Side-chain substitutions in a minibinder against a Paenibacillus IS110 family transposase

Target sequence, possibly a single domain of the transposase: MSRISETTLVIGTDIAKHNHVARAFNYRGIEIDKRCLFQSDENGLLNLLMWIESIKQEHGLTDVLLGVETTGHYWLPLFHFLKQRARYRSRAGEPASCQEKQGT

Starting binder sequence, 73 residues: NLEERVSALYKMFRVALRLFKSVPPEQKEGVIEFMLQLLITFKSLAEKAGNKEKLEEIAEQMKEEFKALLEQQ

Here is the predicted structure of the unmutated complex.
């Protein structure tokens, strides 16, 4: 597996009654683009996929972690999702066991 | 409401399953992950719903369809 890194795009989707929301985050959990509104239909899925690809292109991102949340306002599930996936990917920016300061 | 969200998850799963062969190759892995998450979320909400037994049967059908899709990959 590729490591979680600055090239990882995290997508959280909130599936509601009619209008679903997808939000894009970088590997640090910072929202990096406008959200995508879509519905549970053919155009909705195509719209979501096109939006994901546009973000990958715009931000130079290469891999996607996609999640579904059941309650709005929770990016904690995204954080837990990332922690789960990080087990199978190299640690990004891993601190060396040698002691050092990240100063300049 | 819970039942409406369960219905929306199911509908999204059905759409993704139907469109899968038309998904560009480089996006297929992403769609697979999305479908898995839809299924997991569906099962989680089904445990809270009043028609749990029916929804669990539907979840098993979704699971079988998802496995069949993966075998084609």
């Amino acid at each position: 597996m590729s490591r979680i890194s600055e090239t990882t795009l995290v997508i959280g989707t909130d599936i509601a009654k009619h209008n679903h929301v997808a939000r894009a985050f970088n590997y640090r959990g910072i929202e990096i683009d406008k959200r995508c509104l879509f519905q549970s239909d053919e155009n909705g899925l195509l719209n979501l996929l096109m939006w994901i690809e546009s973000i990958k292109q715009e931000h130079g991102l290469t891999d996607v972690l996609l999640g579904v949340e059941t309650t709005g306002h929770y990016w904690l599930p995204l954080f837990h999702f990332l922690k789960q996936r990080a087990r199978y990917r190299s640690r990004a920016g891993e601190p060396a066991s040698c002691q050092e300061k990240q100063g300049t | 409401n819970l039942e409406e969200r369960v219905s929306a998850l199911y509908k999204m799963f059905r759409v993704a399953l139907r469109l899968f062969k038309s998904v560009p190759p480089e996006q297929k892995e992403g769609v697979i992950e999305f479908m898995l998450q839809l299924l997991i979320t569906f099962k989680s909400l089904a445990e809270k719903a009043g028609n749990k037994e029916k929804l669990e049967e539907i979840a098993e059908q979704m699971k079988e369809e998802f496995k069949a899709l993966l075998e084609q990959q």

The site on the target comprises a helix bearing Glu42, Leu45, Leu46, Leu48, Leu49 and Glu53, strands bearing Thr13, Ile15, Phe38 and Leu66 to Val68, and loops bearing Lys17, Ser40, Asp41 and Thr70. The binder meets it mainly through its first two helices. All structures and binding changes described here are computed, and none has been checked by experiment. Each round is compared with the working design, the best so far.

Round 1 changes binder phenylalanine 34 to tyrosine. Phe34, in helix 2, lies against target Thr13, Leu66 and Val68. Predicted binding is essentially unchanged, and Phe34 stays. Tyrosine keeps these contacts, reaches target Gly67 and hydrogen-bonds to Thr13. The new bond may only repay the cost of taking a hydroxyl out of water.

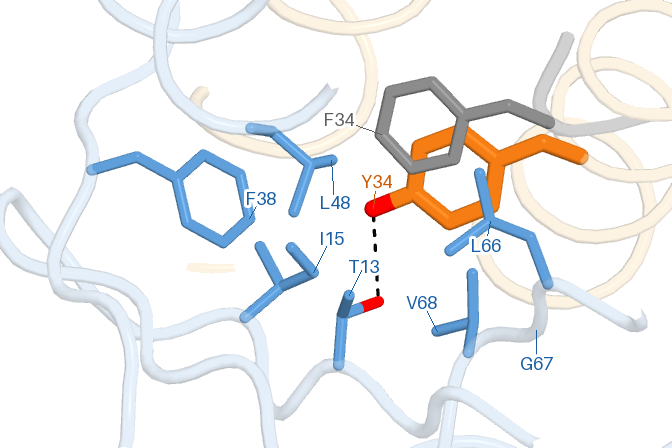
Phenylalanine 34 to tyrosine near target Thr13, Leu66 and Val68, with the old side chain gray, the new one orange and target residues blue. Throughout, dashed lines are the polar contacts of just the one model drawn; only those that persist from model to model count as bonds in the text.

Round 2 combines alanine 8 to threonine with threonine 41 to tryptophan. The binder's Ala8 backbone hydrogen-bonds to target Ser40, and its Thr41 touches target Val68 and Thr70. The variant is much less likely to bind, by the model, and has no reliable placement. Both replacements are larger and could crowd the interface, but their effects cannot be separated.

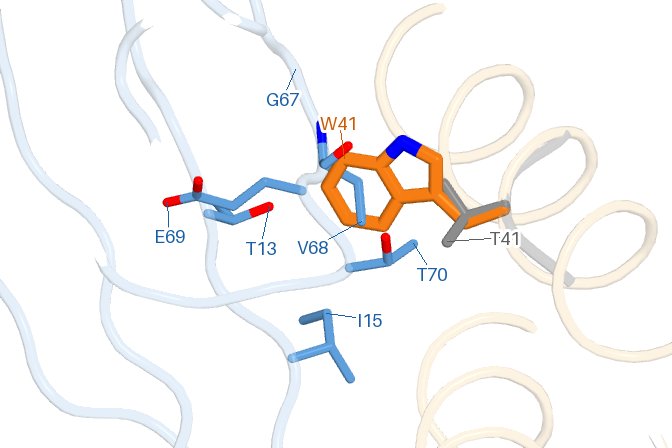
Threonine 41 to tryptophan near target Val68 and Thr70, laid onto the earlier design's pose.

Round 3 changes phenylalanine 34 to asparagine, replacing the binder ring that meets target Thr13, Leu66 and Val68. Predicted affinity decreases sharply, and the binder's position becomes uncertain. A small polar amide probably cannot cover this largely nonpolar surface.

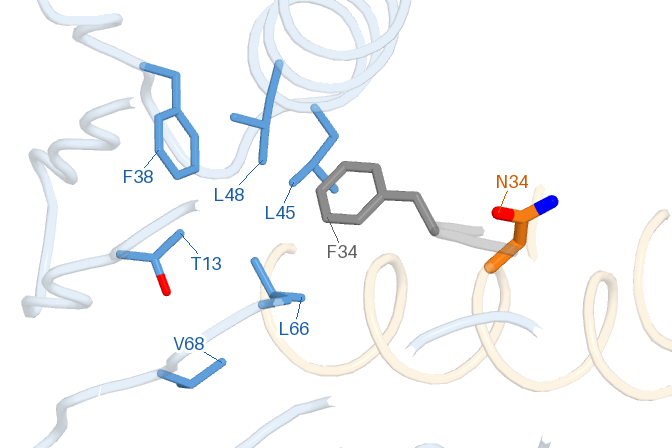
Phenylalanine 34 to asparagine near target Thr13, Leu66 and Val68.

Round 4 changes arginine 18 to glutamate in binder helix 1, where Arg18 forms a salt bridge with target Glu42. The substitution is predicted to weaken binding. Glu18 hardly reaches Glu42, and binder Val23 and Gln27 lose some contact with the target helix. Replacing an attractive charge pair with two acids is the likely cause.

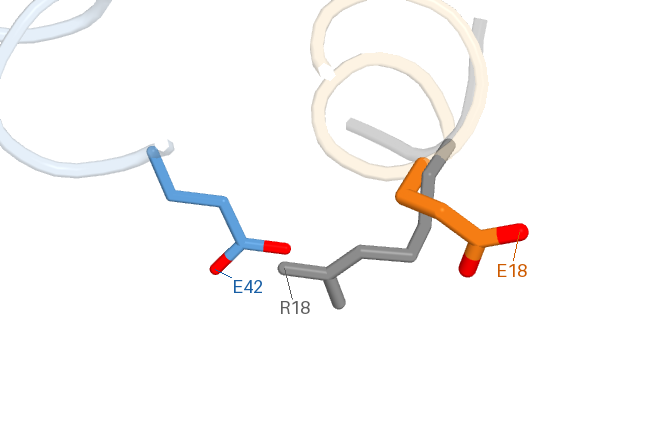
Arginine 18 to glutamate beside target Glu42.

Round 5 changes leucine 38 to valine. Leu38, in binder helix 2, rests against target Val68. Predicted binding is reduced. Valine only grazes Val68, probably because it is too short, and new contacts from binder Met12 to target Ile15 and His20 do not make up the difference.

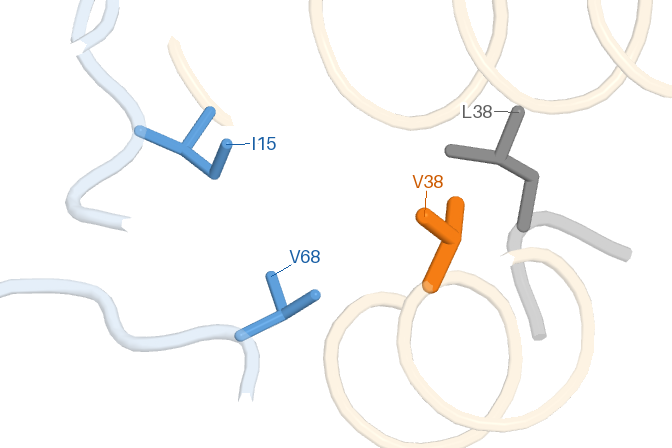
Leucine 38 to valine near target Ile15 and Val68.

Round 6 pairs glutamate 4 to arginine with glutamine 37 to alanine. Binder Glu4 forms a salt bridge with target Lys17, while Gln37 lies along target Gly67 and Val68. Together they are predicted to destabilize the complex. Ala37 still touches the strand, but Arg4 puts a positive charge beside Lys17. Repulsion is a plausible explanation, although neither substitution is tested alone.

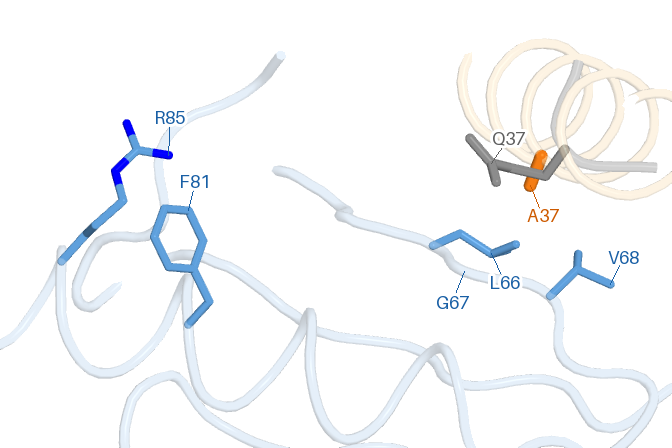
Glutamine 37 to alanine near target Leu66, Gly67 and Val68.

Round 7 changes valine 15 to proline in binder helix 1, where Val15 contacts target Asp41 and Leu45. Predicted binding is greatly reduced, with no dependable model of the complex. Proline lacks the backbone hydrogen that a helix needs and probably distorts this one.

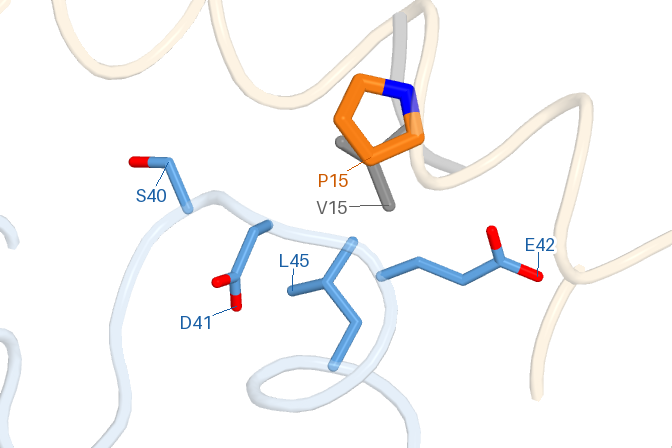
Valine 15 to proline near target Asp41, Glu42 and Leu45.

Round 8 changes phenylalanine 34 to threonine, again at the binder's contact with target Thr13, Leu66 and Val68. By the model, this variant is far less likely to bind, and its orientation is unresolved. Like asparagine, threonine seems too small and polar to stand in for the ring.

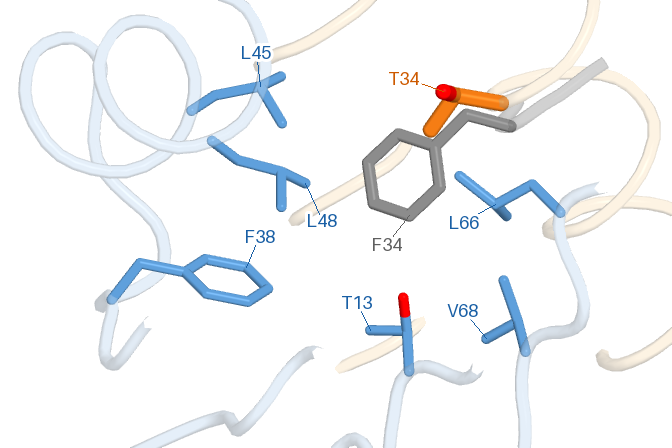
Phenylalanine 34 to threonine near target Thr13, Leu66 and Val68.

Round 9 combines glutamine 27 to histidine with phenylalanine 66 to glutamate. Binder Gln27, in helix 2, touches and hydrogen-bonds to target Glu53 and Leu49, the latter through its backbone. Binder Phe66, in helix 3, has no persistent target contact. Predicted affinity increases greatly, and this variant becomes the working design.

His27 only brushes Leu49 and Glu53, and Glu66 makes no lasting contact. Elsewhere, binder Thr41 gains a hydrogen bond to the backbone of target Val68, Leu9 reaches target Thr70 and Gln37 reaches target Leu66, while Val23 and Val31 leave target Leu49. The binder may sit differently, but the contacts do not show which substitution is responsible.

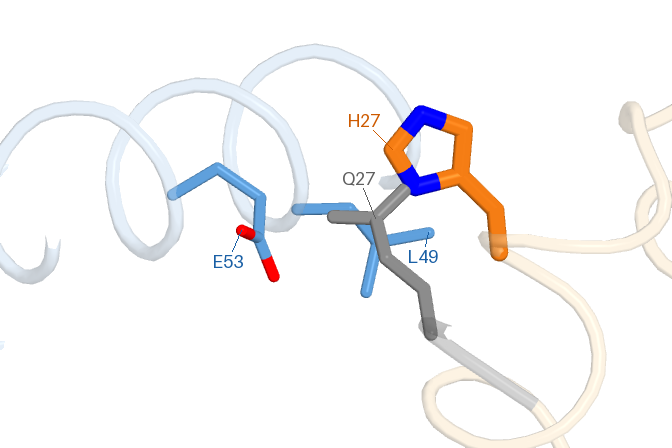
Glutamine 27 to histidine near target Leu49 and Glu53.

Round 10 pairs glutamate 33 to aspartate with phenylalanine 34 to glutamate. Binder Glu33 has no regular partner on the target, whereas Phe34 now sits among target Leu45, Leu48, Leu66 and Val68. The pair is predicted to weaken binding severely, and the binder cannot be placed with confidence. A charge in this hydrophobic pocket is the likelier cause, though Asp33 may contribute.

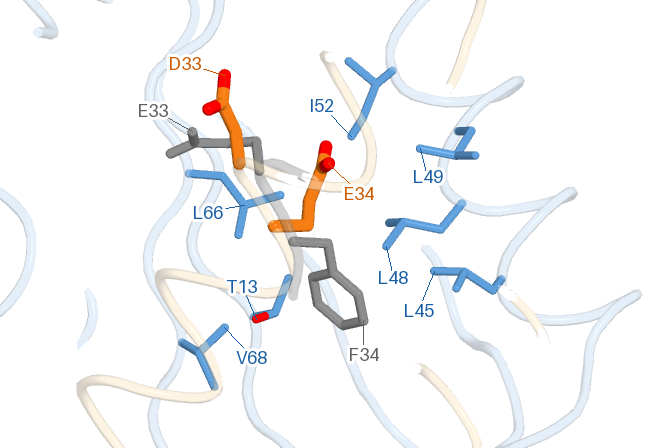
Phenylalanine 34 to glutamate and glutamate 33 to aspartate near target Leu45, Leu48, Leu66 and Val68, laid onto the earlier design's pose.

Round 11 changes phenylalanine 34 to methionine, at the binder's contact with target Leu45, Leu48, Leu66 and Val68. Predicted affinity decreases steeply. Methionine touches Leu45 and Leu49 but loses Leu48 and the strand residues. Hydrophobicity alone thus seems insufficient, and a broad aromatic ring may be needed to span helix and strand.

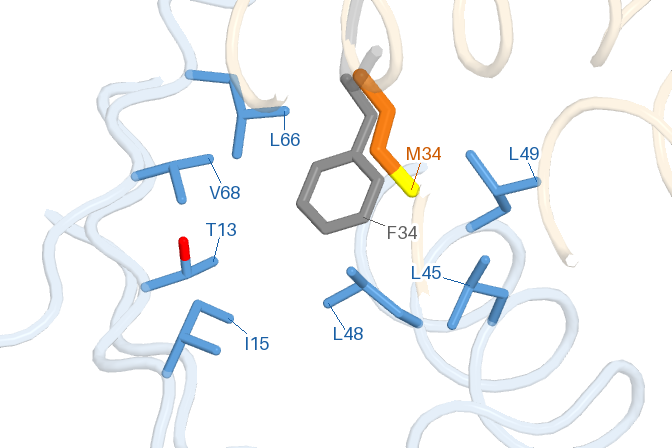
Phenylalanine 34 to methionine near target Leu45, Leu48, Leu49, Leu66 and Val68.

Round 12 changes glutamate 33 to leucine, at a binder position without sustained target contact. Predicted binding is about the same, so Glu33 is retained. Leucine reaches target Tyr88, but this peripheral contact apparently adds little.

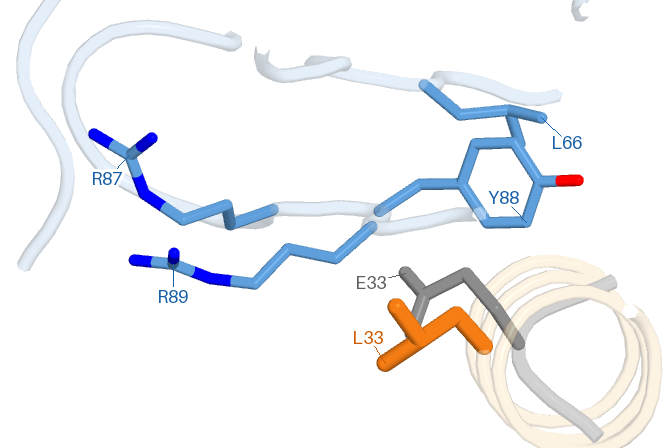
Glutamate 33 to leucine near target Leu66, Arg87, Tyr88 and Arg89.

Round 13 changes leucine 9 to methionine in binder helix 1, where Leu9 touches target Ile15 and Thr70. The substitution is predicted to destabilize the complex strongly. Methionine keeps Ile15 and trades Thr70 for Val68. Branched leucine may fit better, but so modest a change in contacts does not explain the size of the loss.

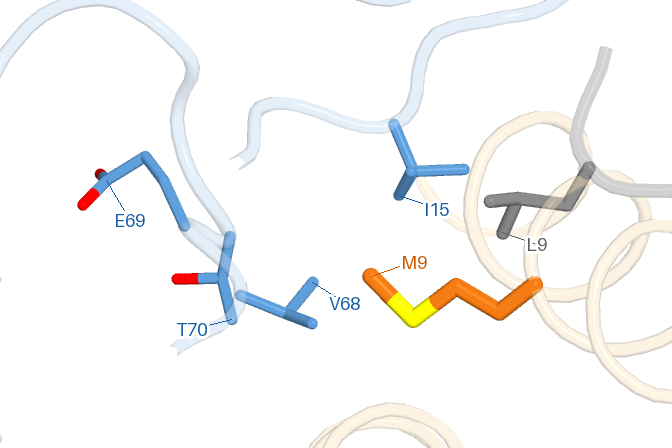
Leucine 9 to methionine near target Ile15, Val68 and Thr70.

Round 14 combines lysine 11 to isoleucine with threonine 41 to isoleucine. Binder Lys11 lies against target Ser40, and Thr41 touches target Val68 and hydrogen-bonds to its backbone. Predicted binding is much reduced, and the modelled arrangement is unreliable. Isoleucine has no hydroxyl to offer that backbone, which may matter, but the change at position 11 cannot be excluded.

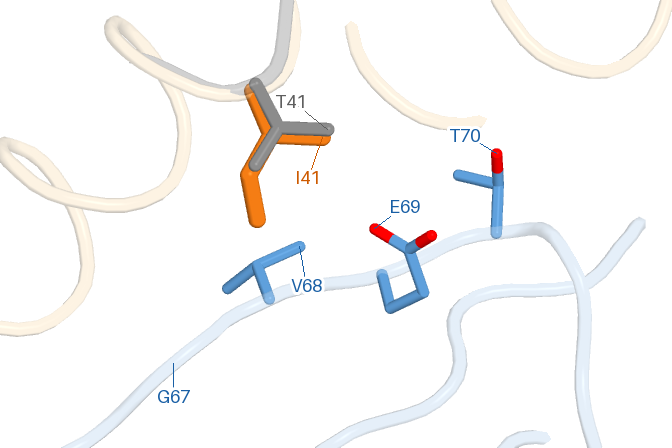
Threonine 41 to isoleucine near target Val68 and Thr70, laid onto the earlier design's pose.

Round 15 changes alanine 16 to arginine. Ala16, in binder helix 1, is in marginal contact with target Leu45. The model makes this variant much less likely to bind and gives it no trustworthy position. There is probably little room for a long, charged side chain beside that leucine.

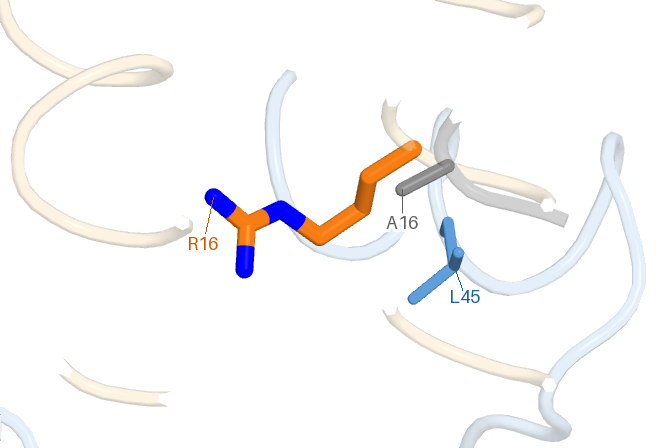
Alanine 16 to arginine beside target Leu45.

Round 16 changes arginine 5 to glutamate in binder helix 1, where Arg5 rests against target Thr70. Predicted binding is improved, and the substitution enters the working design. Glu5 keeps the contact and adds a hydrogen bond to Thr70, while binder His27 settles against target Leu49. The carboxylate is a good acceptor for a threonine hydroxyl, which may account for the gain.

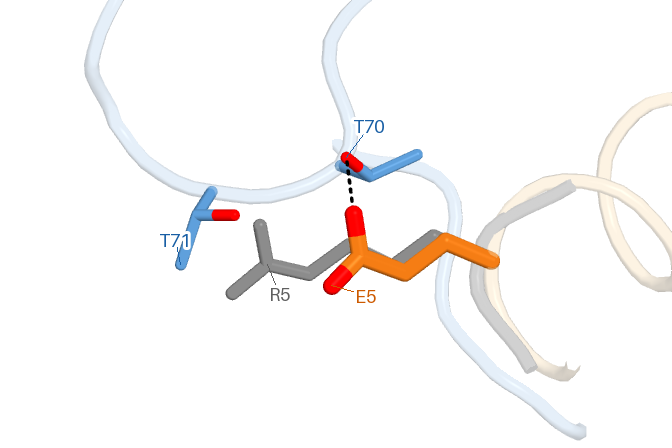
Arginine 5 to glutamate near target Thr70 and Thr71.

The best design overall carries Glu5, His27 and Glu66. Its predicted binding is greatly improved over the starting binder, and its interface is modelled with confidence.

Final binder sequence: NLEEEVSALYKMFRVALRLFKSVPPEHKEGVIEFMLQLLITFKSLAEKAGNKEKLEEIAEQMKEEEKALLEQQ

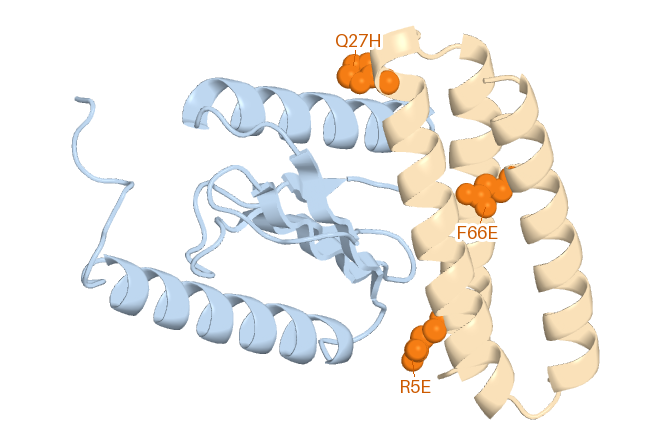
The whole final complex, with the target pale blue, the binder pale orange and side chains that differ from the start as orange spheres.

For this target, the predictions favor a hydrophobic center with matched polar edges. Binder position 34 needs an aromatic ring, phenylalanine or tyrosine, to cover the pocket around target Leu45, Leu48, Leu66 and Val68. Leucine is preferred to methionine at position 9 and to valine at 38. Binder Met12, Val15 and Leu19 add nonpolar cover around target Leu45, although only Val15 is probed. At the edges, the predictions favor a positive residue at 18 facing target Glu42, glutamate at 5 facing target Thr70 and, less certainly, threonine at 41 bonding to the target Val68 backbone. His27 and Glu66 are supported only as a pair. They disfavor nonaromatic residues at 34, proline at 15, a large charged residue at 16, and like charges opposite target Glu42 or, possibly, Lys17.